# Refining a minibinder against a bacterial DUF559 domain-containing protein

The target is a bacterial DUF559 domain-containing protein, with this sequence: MKPYNKNLKQASRDLRNNMTDAEKLLWSRLRNKQILGLQFYRQKPILNYIVDFYCPAANLVIECDGSQHFTDDGLEVDRIRDEALMQLGLKVLRFDNGQVVGQLDDAVDQIYESLNNN

The starting binder has this sequence: MTKEELLEKMRESAIAAYEGFKKLKKSRPEVYAKVKPHIEKLYELAKQGKEGSKEAREAADEANAIAQDESDVISDFLDAIFDYQDYAHELAQ

A model of the two together, with the target as the first chain:
């Protein structure tokens, strides 16, 4: 089982160049080791997926709703994706656009809580 | 993947990162200058068969941390550094 699909490189490149407003807002709070001195990475390829944010030291993946972009069966695709990531030992936090845009501090608090409960 | 296969992938990724880094000079000269000492260190260590060393991993980590703080994504360079870090993380397991 490969750590990621090489065919995702162009898609990952495109996503990193075209972040949504919600992703930009959340990144503004994660970048530069602002959270507990931990390094986060954005638009990271893992398995057959591109995750929005990834903290390797905490085995944490963070997903924003806007990054999913209208799948035909989004809830089941999300469940399969989350289960695959959890089998690698990764914890997945998922936020929708409303939580990030309207309640950014609360989203950041949940991230802190997840890191402390590791 | 065996330890030897992981080290070979890390070496290949370090070389690819160096090639992508050279492209930054024209497109993002300020990022180029900031990552240069780290990518050159990673590349030189890989040429010496030291791609799995702590020093090589720290150099890759520093280069990626600098790149992540930029507003724009630097695609070929960043992809190669991610590959290196993924293999390095697996090797440390």
């Amino acid at each position: 089982m490969k750590p990621y699909n090489k065919n995702l490189k162009q898609a990952s490149r495109d996503l990193r160049n075209n972040m949504t407003d919600a992703e930009k807002l959340l990144w503004s709070r994660l970048r530069n080791k602002q959270i507990l001195g931990l390094q986060f990475y954005r638009q990271k390829p893992i398995l057959n997926y591109i995750v929005d944010f990834y903290c390797p030291a905490a085995n944490l993946v963070i997903e924003c709703d806007g990054s999913q972009h209208f799948t035909d069966d989004g809830l089941e695709v999300d469940r399969i994706r989350d289960e695959a990531l959890m089998q690698l030992g990764l914890k997945v936090l998922r936020f929708d656009n409303g939580q990030v845009v309207g309640q950014l501090d609360d989203a950041v608090d949940q991230i802190y809580e997840s890191l402390n409960n590791n | 993947m065996t330890k030897e296969e992981l080290l070979e992938k890390m070496r290949e990724s370090a070389i690819a990162a160096y090639e992508g880094f050279k492209k930054l000079k024209k497109s993002r000269p300020e990022v180029y200058a900031k990552v240069k000492p780290h990518i050159e260190k990673l590349y030189e260590l890989a040429k010496q068969g030291k791609e799995g060393s702590k020093e090589a991993r720290e150099a890759a980590d520093e280069a990626n941390a600098i790149a992540q703080d930029e507003s724009d994504v630097i695609s070929d360079f960043l992809d190669a550094i991610f590959d290196y870090q993924d293999y390095a993380h697996e090797l440390a397991q």

All structures and binding outcomes here come from computation, and none has been measured.

## 1. Gln68Asp and Asp83Glu

What happens when Gln68Asp in the binder's third helix is paired with Asp83Glu in its fourth? The predicted effect is negative. Gln68 lies against the target's Trp27 and Tyr41 and hydrogen-bonds to its Arg42 backbone, while Asp83 bonds to the target's Tyr4 and Lys9. The candidate cannot be placed reliably. Aspartate may be too short at 68, but either replacement could be responsible.

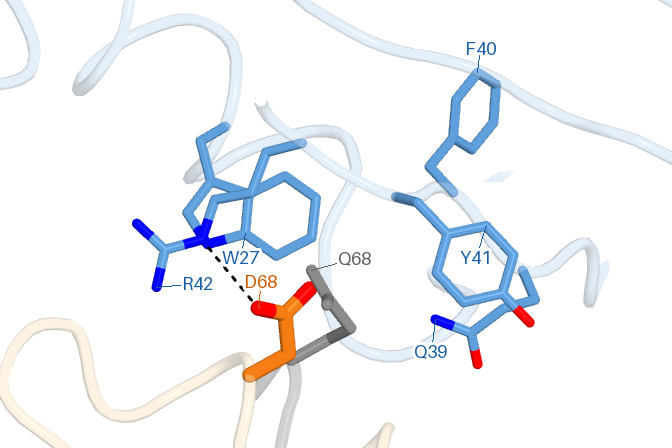
Gln68Asp near the target's Trp27, Tyr41 and Arg42, with the old side chain gray, the new one orange and target residues blue. These views use one predicted model apiece and draw its polar contacts as dashes; the discussion ignores those that don't recur across predictions.

## 2. Asp76Phe and Gln85Asn

How does the binder fare with Asp76Phe and Gln85Asn, both in helix 4? It is a poorer predicted binder, and its position on the target becomes uncertain. Phenylalanine cannot reproduce Asp76's salt bridge with the target's Arg13. Asparagine keeps the amide that Gln85 uses to hydrogen-bond with the target's Tyr41, but is a carbon shorter and may not reach.

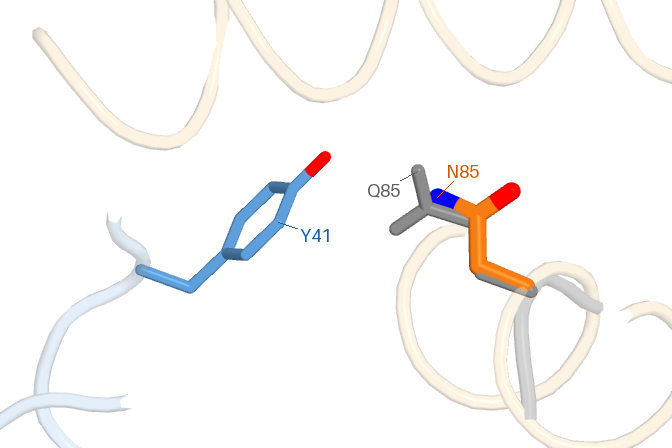
Gln85Asn beside the target's Tyr41, with the variant laid onto the earlier design's pose.

## 3. Asp76Ala and Asp86Asn

What follows from Asp76Ala together with Asp86Asn? For this helix 4 pair, the predicted effect is negative. The original aspartates form salt bridges with the target's Arg13 and Lys44, respectively, and the candidate has no dependable binding mode. Removing negative charge opposite a positive surface is a plausible cause, though the share of each replacement is unknown.

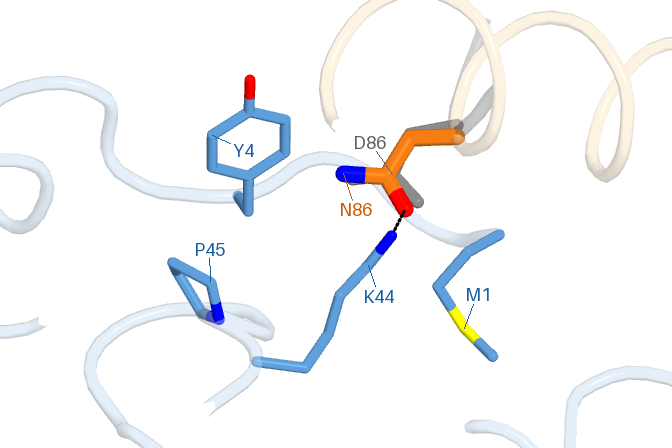
Asp86Asn with the target's Met1, Tyr4, Lys44 and Pro45.

## 4. Asp69Thr and Ser71Ile

Where do Asp69Thr in helix 3 and Ser71Ile in the following loop lead? They give a poorer predicted binder. Asp69 rests against the target's Asn32 and hydrogen-bonds to its backbone, while Ser71 only grazes the target's Arg42. No clear docking emerges afterward. Both new side chains branch close to the backbone, and either might disturb the turn out of the helix.

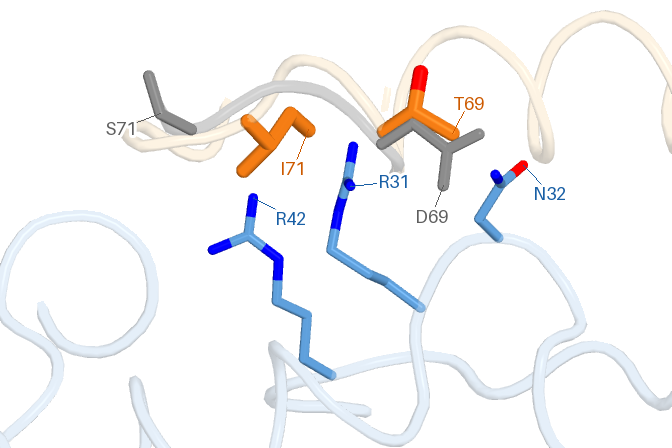
Asp69Thr and Ser71Ile near the target's Arg31, Asn32 and Arg42, with the variant laid onto the earlier design's pose.

## 5. Asn64Leu

What does Asn64Leu do on its own in helix 3? Its predicted effect is negative. Asn64 sits against the target's Tyr41, and with leucine the complex is no longer modelled with confidence. Leucine often suits an aromatic neighbor, so the old contact does not explain the result, although this site may prefer a polar group.

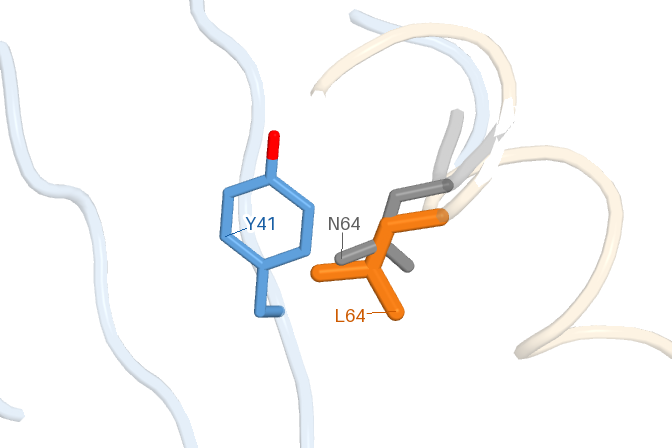
Asn64Leu next to the target's Tyr41.

## 6. Asp86Tyr

How does Asp86Tyr play out in helix 4? The candidate is a poorer predicted binder, with no trustworthy placement. Tyrosine puts a large neutral ring where a compact carboxylate pairs with the target's Lys44. Together with candidate 3, this suggests that the salt bridge matters.

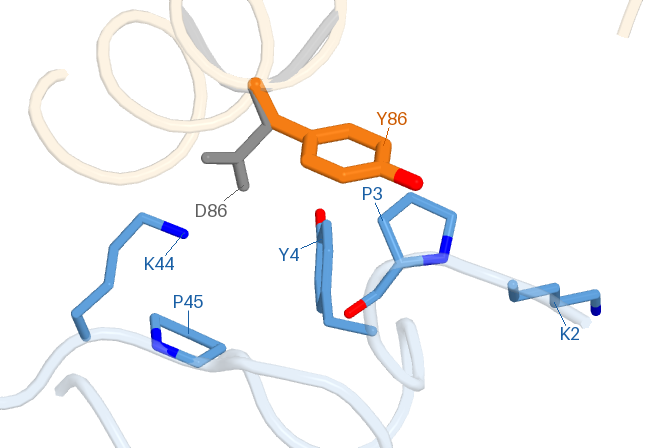
Asp86Tyr near the target's Tyr4, Lys44 and Pro45, with the variant laid onto the earlier design's pose.

## 7. Asp69Gln

What comes of Asp69Gln in helix 3? The predicted effect is negative, so the starting sequence remains the working design. Asp69's hydrogen bond to the target's Asn32 backbone gives way to an uncertain arrangement. Glutamine can also accept hydrogen bonds, but it is longer and, like the threonine tried earlier, uncharged. Aspartate's reach or charge probably counts here.

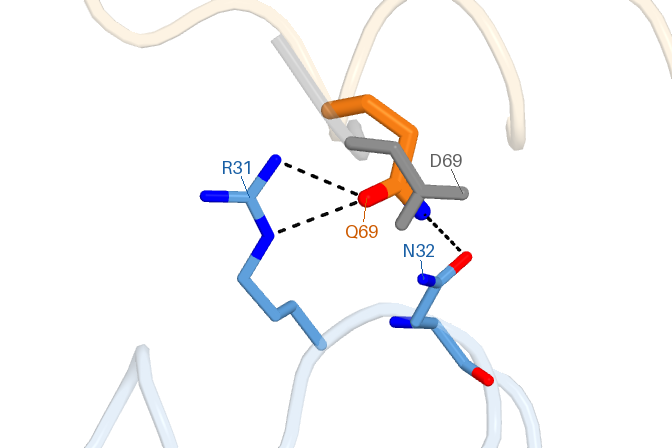
Asp69Gln beside the target's Arg31 and Asn32.

## 8. Asp79Trp and Asp83Glu

What happens when helix 4 takes both Asp79Trp and Asp83Glu? The predicted effect is positive, and this candidate becomes the working design. Position 79 trades a salt bridge with the target's Arg16 for broad contact with its Tyr4, Lys6, Leu8, Lys9 and Pro45. Glu83 keeps the hydrogen bond to Tyr4, leans against that residue and pairs with Lys6 instead of Lys9.

Elsewhere, the binder's Phe82 gains contact with the target's Pro45, while Asp76 loses its salt bridge to the target's Arg13. Burying more surface could explain the gain, but neither replacement is isolated.

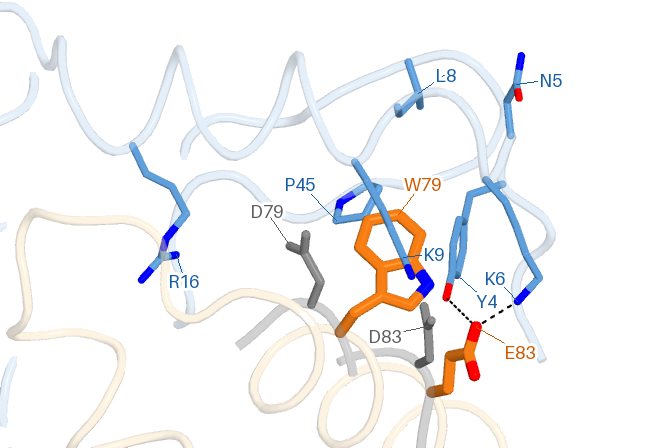
Asp79Trp and Asp83Glu among the target's Tyr4, Lys6, Leu8, Lys9, Arg16 and Pro45.

## 9. Ser75Pro

How does Ser75Pro, in the loop before helix 4, affect the design? It makes a better predicted binder and is carried forward. Serine only brushes the target's Arg13, and proline does little more at Arg16, so direct contacts do not explain this. Proline restricts the backbone and may steady the loop. Nearby, the binder's Asp69 exchanges a salt bridge with the target's Arg31 for hydrogen bonds to Arg31 and Asn32.

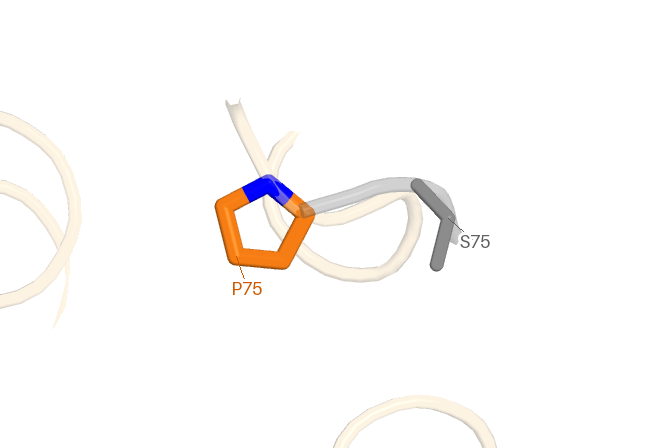
Ser75Pro, with the old binder laid onto the new pose and no target residue close enough to be drawn.

## 10. Glu70Arg

What does Glu70Arg do at the end of helix 3? The predicted effect is about neutral, and the working design keeps Glu70. The glutamate hardly meets the target's Arg31, while the arginine bonds to the target's Arg42 through its own backbone. The binder settles differently, and its Asp69 reverses the exchange just described. Neither side chain at 70 does much at the interface, which may be why a charge reversal is tolerated.

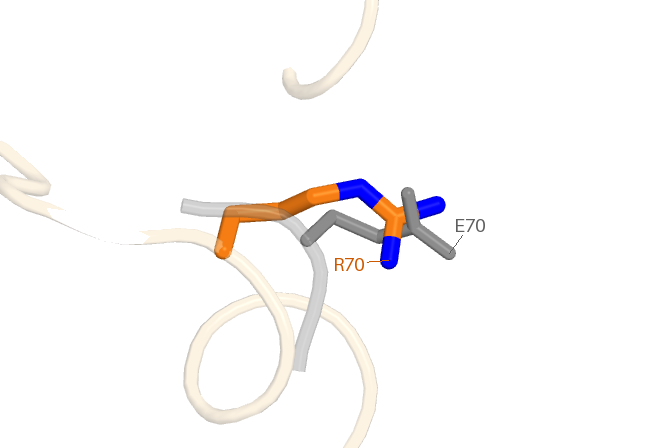
Glu70Arg, with the old binder laid onto the new pose and no target residue near enough to be drawn.

## 11. Phe82Glu

How does the design respond to Phe82Glu in helix 4? It becomes a much poorer predicted binder, with no reliable docking. Phe82 nestles against the target's Tyr41, Lys44 and Pro45. Although glutamate could in principle pair with the lysine, it cannot supply the ring's flat, nonpolar surface, and burying its charge is probably costly.

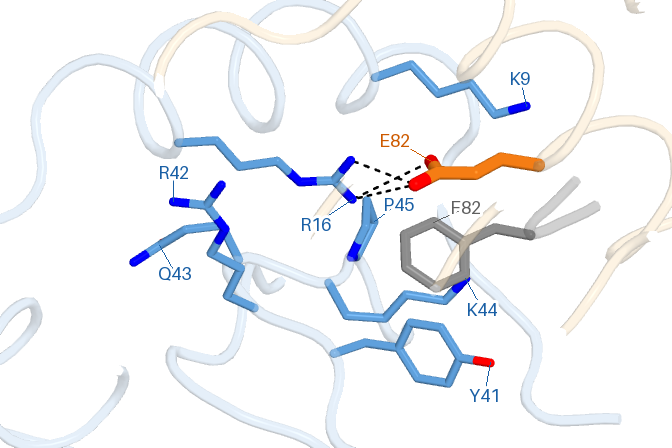
Phe82Glu facing the target's Tyr41, Arg42, Lys44 and Pro45.

## 12. Glu83Leu and Asp86Glu

What results from combining Glu83Leu and Asp86Glu in helix 4? The predicted effect is strongly negative. Glu83 hydrogen-bonds to the target's Tyr4, and Asp86 touches the target's Met1 and pairs with its Lys44. The candidate's placement is unresolved. Leucine's side chain cannot make that hydrogen bond and glutamate moves the charge at 86 outward, so either could be to blame.

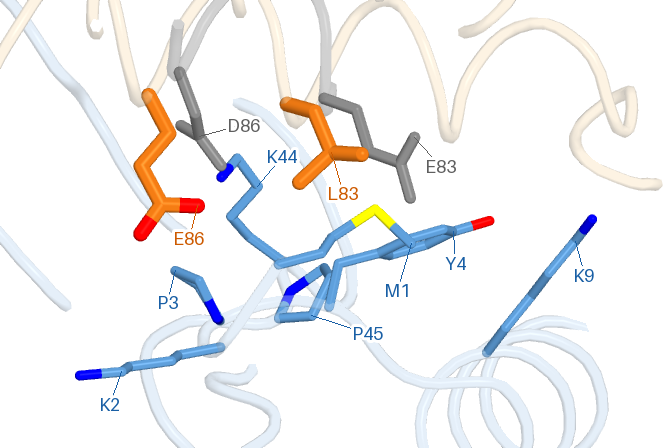
Glu83Leu and Asp86Glu near the target's Met1, Tyr4, Lys9 and Lys44.

## 13. Glu90Ile

What about Glu90Ile, near the end of helix 4? This candidate is a far better predicted binder and becomes the working design. Glutamate only skims the target's Met1, whereas isoleucine settles against it, and the binder's Trp79 gains a hydrogen bond to the target's Ser12. A nonpolar side chain is a natural partner for methionine, which probably helps, though chain ends such as Met1 are often mobile.

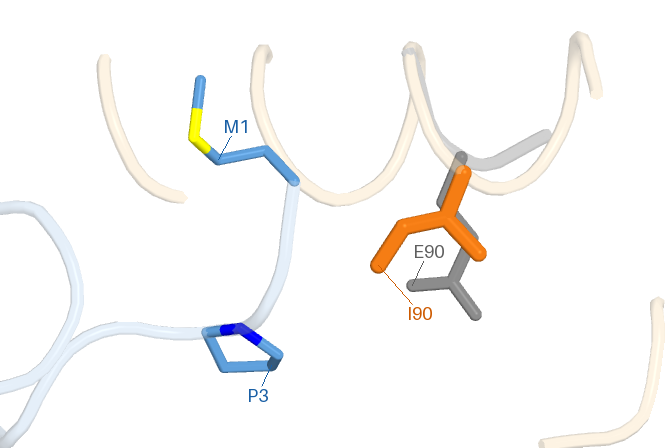
Glu90Ile beside the target's Met1 and Pro3.

## 14. Phe82Tyr

What difference does Phe82Tyr make in helix 4? The predicted effect is negative. Tyrosine preserves the contacts with the target's Tyr41, Lys44 and Pro45 and adds a hydrogen bond to its Arg42 backbone, but the binder's Gln68 stops resting against Arg42. The new bond may not repay the cost of stripping water from the hydroxyl. As with glutamate, a polar group seems unwelcome here.

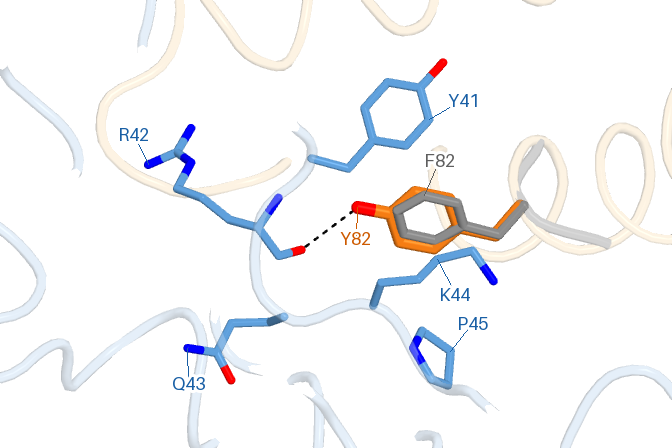
Phe82Tyr with the target's Tyr41, Arg42, Lys44 and Pro45.

## 15. Asn64Trp

How does Asn64Trp fare in helix 3? The result is a much poorer predicted binder. Asn64's contact with the target's Tyr41 is replaced by no convincing arrangement at all. Leucine and tryptophan are both bulkier and more hydrophobic than asparagine, which suggests that the position favors something small and polar.

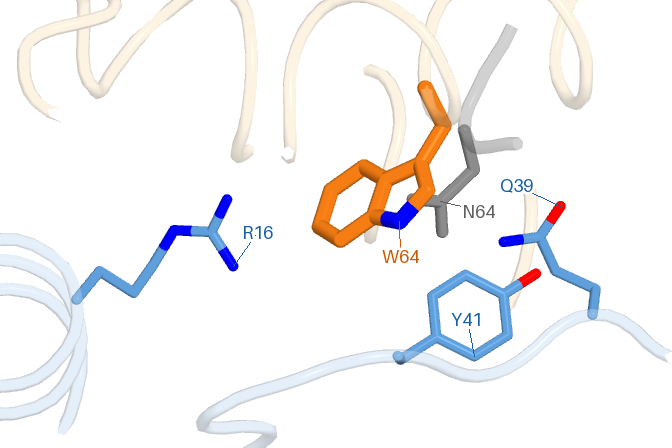
Asn64Trp near the target's Arg16, Gln39 and Tyr41.

## 16. Trp79Glu

What happens with Trp79Glu in helix 4? Predicted binding is about unchanged, and the working design retains Trp79. The tryptophan spreads across the target's Tyr4, Leu8, Lys9, Ser12, Arg16 and Pro45, while glutamate forms salt bridges with its Arg13 and Arg16. The binder's Asp76 loses its own bridge to Arg13. Charge pairing apparently makes up for the lost packing, so this site accepts quite different chemistries.

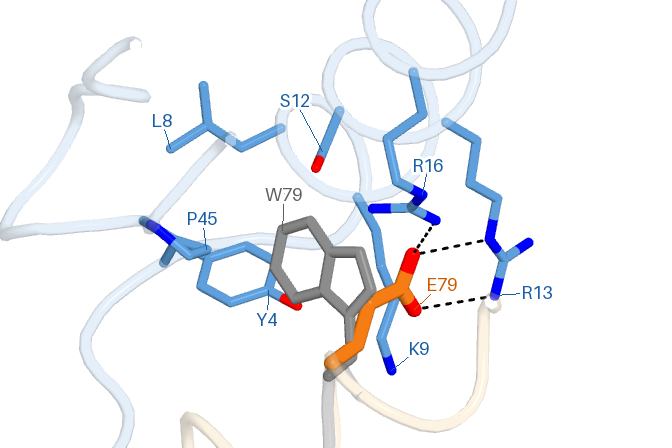
Trp79Glu among the target's Tyr4, Leu8, Lys9, Ser12, Arg13, Arg16 and Pro45.

## 17. Gln85Val

Where does Gln85Val in helix 4 leave the design? The predicted effect is large and negative. Valine still touches the target's Tyr41 but cannot hydrogen-bond to it as glutamine does. The binder moves, and its Gln68 loses contact with Tyr41 and a hydrogen bond to the target's Arg42. New polar links from the binder's Asp69 and Asp76 evidently do not compensate. Glutamine's long reach to Tyr41 may hold the binder in register, which also fits the asparagine in candidate 2.

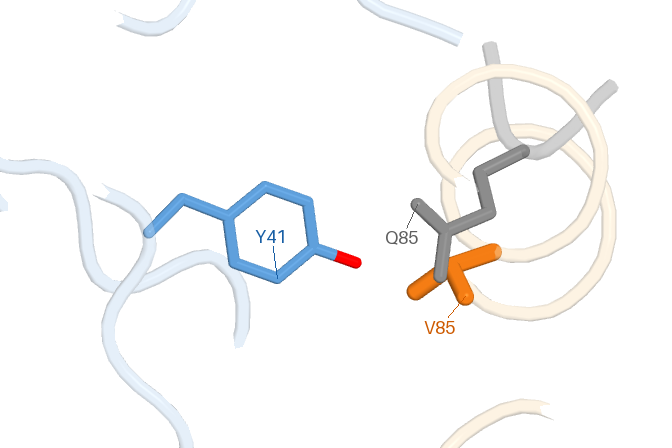
Gln85Val next to the target's Tyr41.

## 18. Asp86Glu

What does Asp86Glu do alone in helix 4? It yields a far poorer predicted binder. The salt bridge to the target's Lys44 disappears, and glutamate makes only glancing contact with its Met1, Lys2 and Tyr4. The binder's Trp79 also loses its links to the target's Leu8 and Ser12. The charge is the same, so its placement appears decisive. This replacement could by itself account for the outcome of candidate 12.

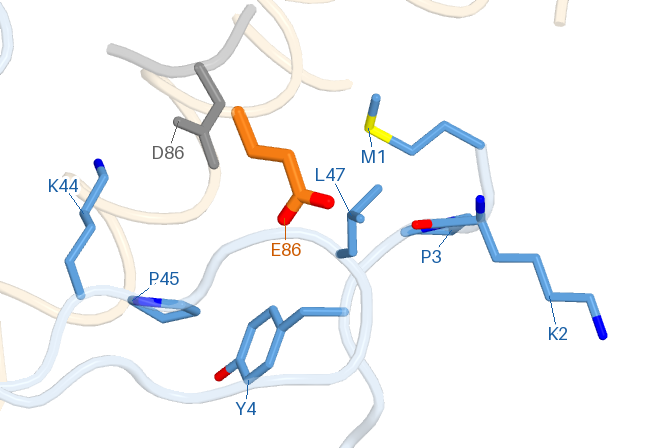
Asp86Glu near the target's Met1, Lys2, Tyr4 and Lys44.

## 19. Asp76Gly

What follows from Asp76Gly at the start of helix 4? The predicted effect is strongly negative. In the working design, Asp76 forms salt bridges with the target's Arg13 and Arg16, whereas glycine makes no lasting contact. The binder's Ala65 and Asp69 also lose touch with the target's Gln39. Lost charge fits the earlier phenylalanine and alanine candidates, but 8 and 16 give up the Arg13 bridge without a net penalty, so glycine's flexibility may contribute too.

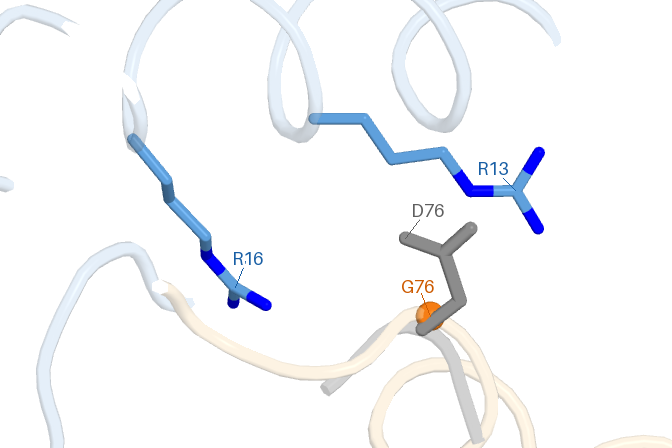
Asp76Gly facing the target's Arg13 and Arg16.

## The resulting design

Candidate 13 is the best overall, carrying Ser75Pro, Asp79Trp, Asp83Glu and Glu90Ile. It is a far better predicted binder than the start, and its interface is modelled with confidence.

Its sequence is: MTKEELLEKMRESAIAAYEGFKKLKKSRPEVYAKVKPHIEKLYELAKQGKEGSKEAREAADEANAIAQDESDVIPDFLWAIFEYQDYAHILAQ

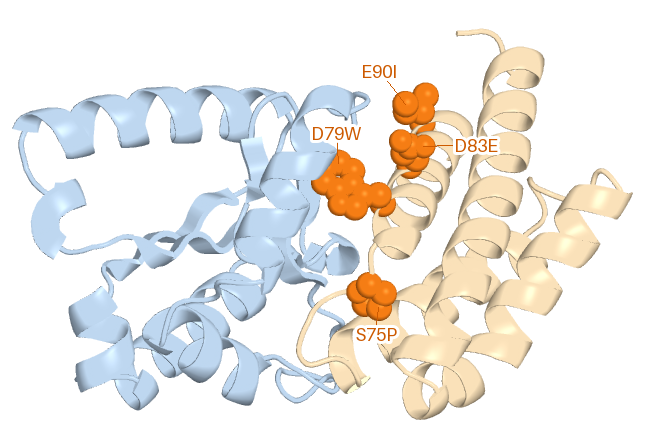
The whole final complex, with the target pale blue, the binder pale orange and the side chains that differ from the start as orange spheres.

## What this target wants

The predictions favor a binder whose fourth helix combines nonpolar packing with precisely placed polar groups. Phe82 covers the target's Tyr41, Lys44 and Pro45, and Ile90 meets its Met1. Position 86 needs the short aspartate to pair with the target's Lys44, position 85 a glutamine to reach its Tyr41, and position 76 an aspartate opposite its Arg13 and Arg16. Binder position 79 accepts either tryptophan for packing or glutamate for salt bridges.

In helix 3 and the loop, the predictions favor the binder's Asn64 beside the target's Tyr41, Asp69 by the target's Asn32, and proline at 75, while position 70 tolerates either charge. The binder's Gln68 and Glu83 make well-defined contacts, but neither position is varied alone, so their requirements are less certain.

The predictions argue against bulky hydrophobic residues at 64, polar groups at 82, and neutral residues at 69 or 76, as well as a shorter side chain at 85 or a longer one at 86.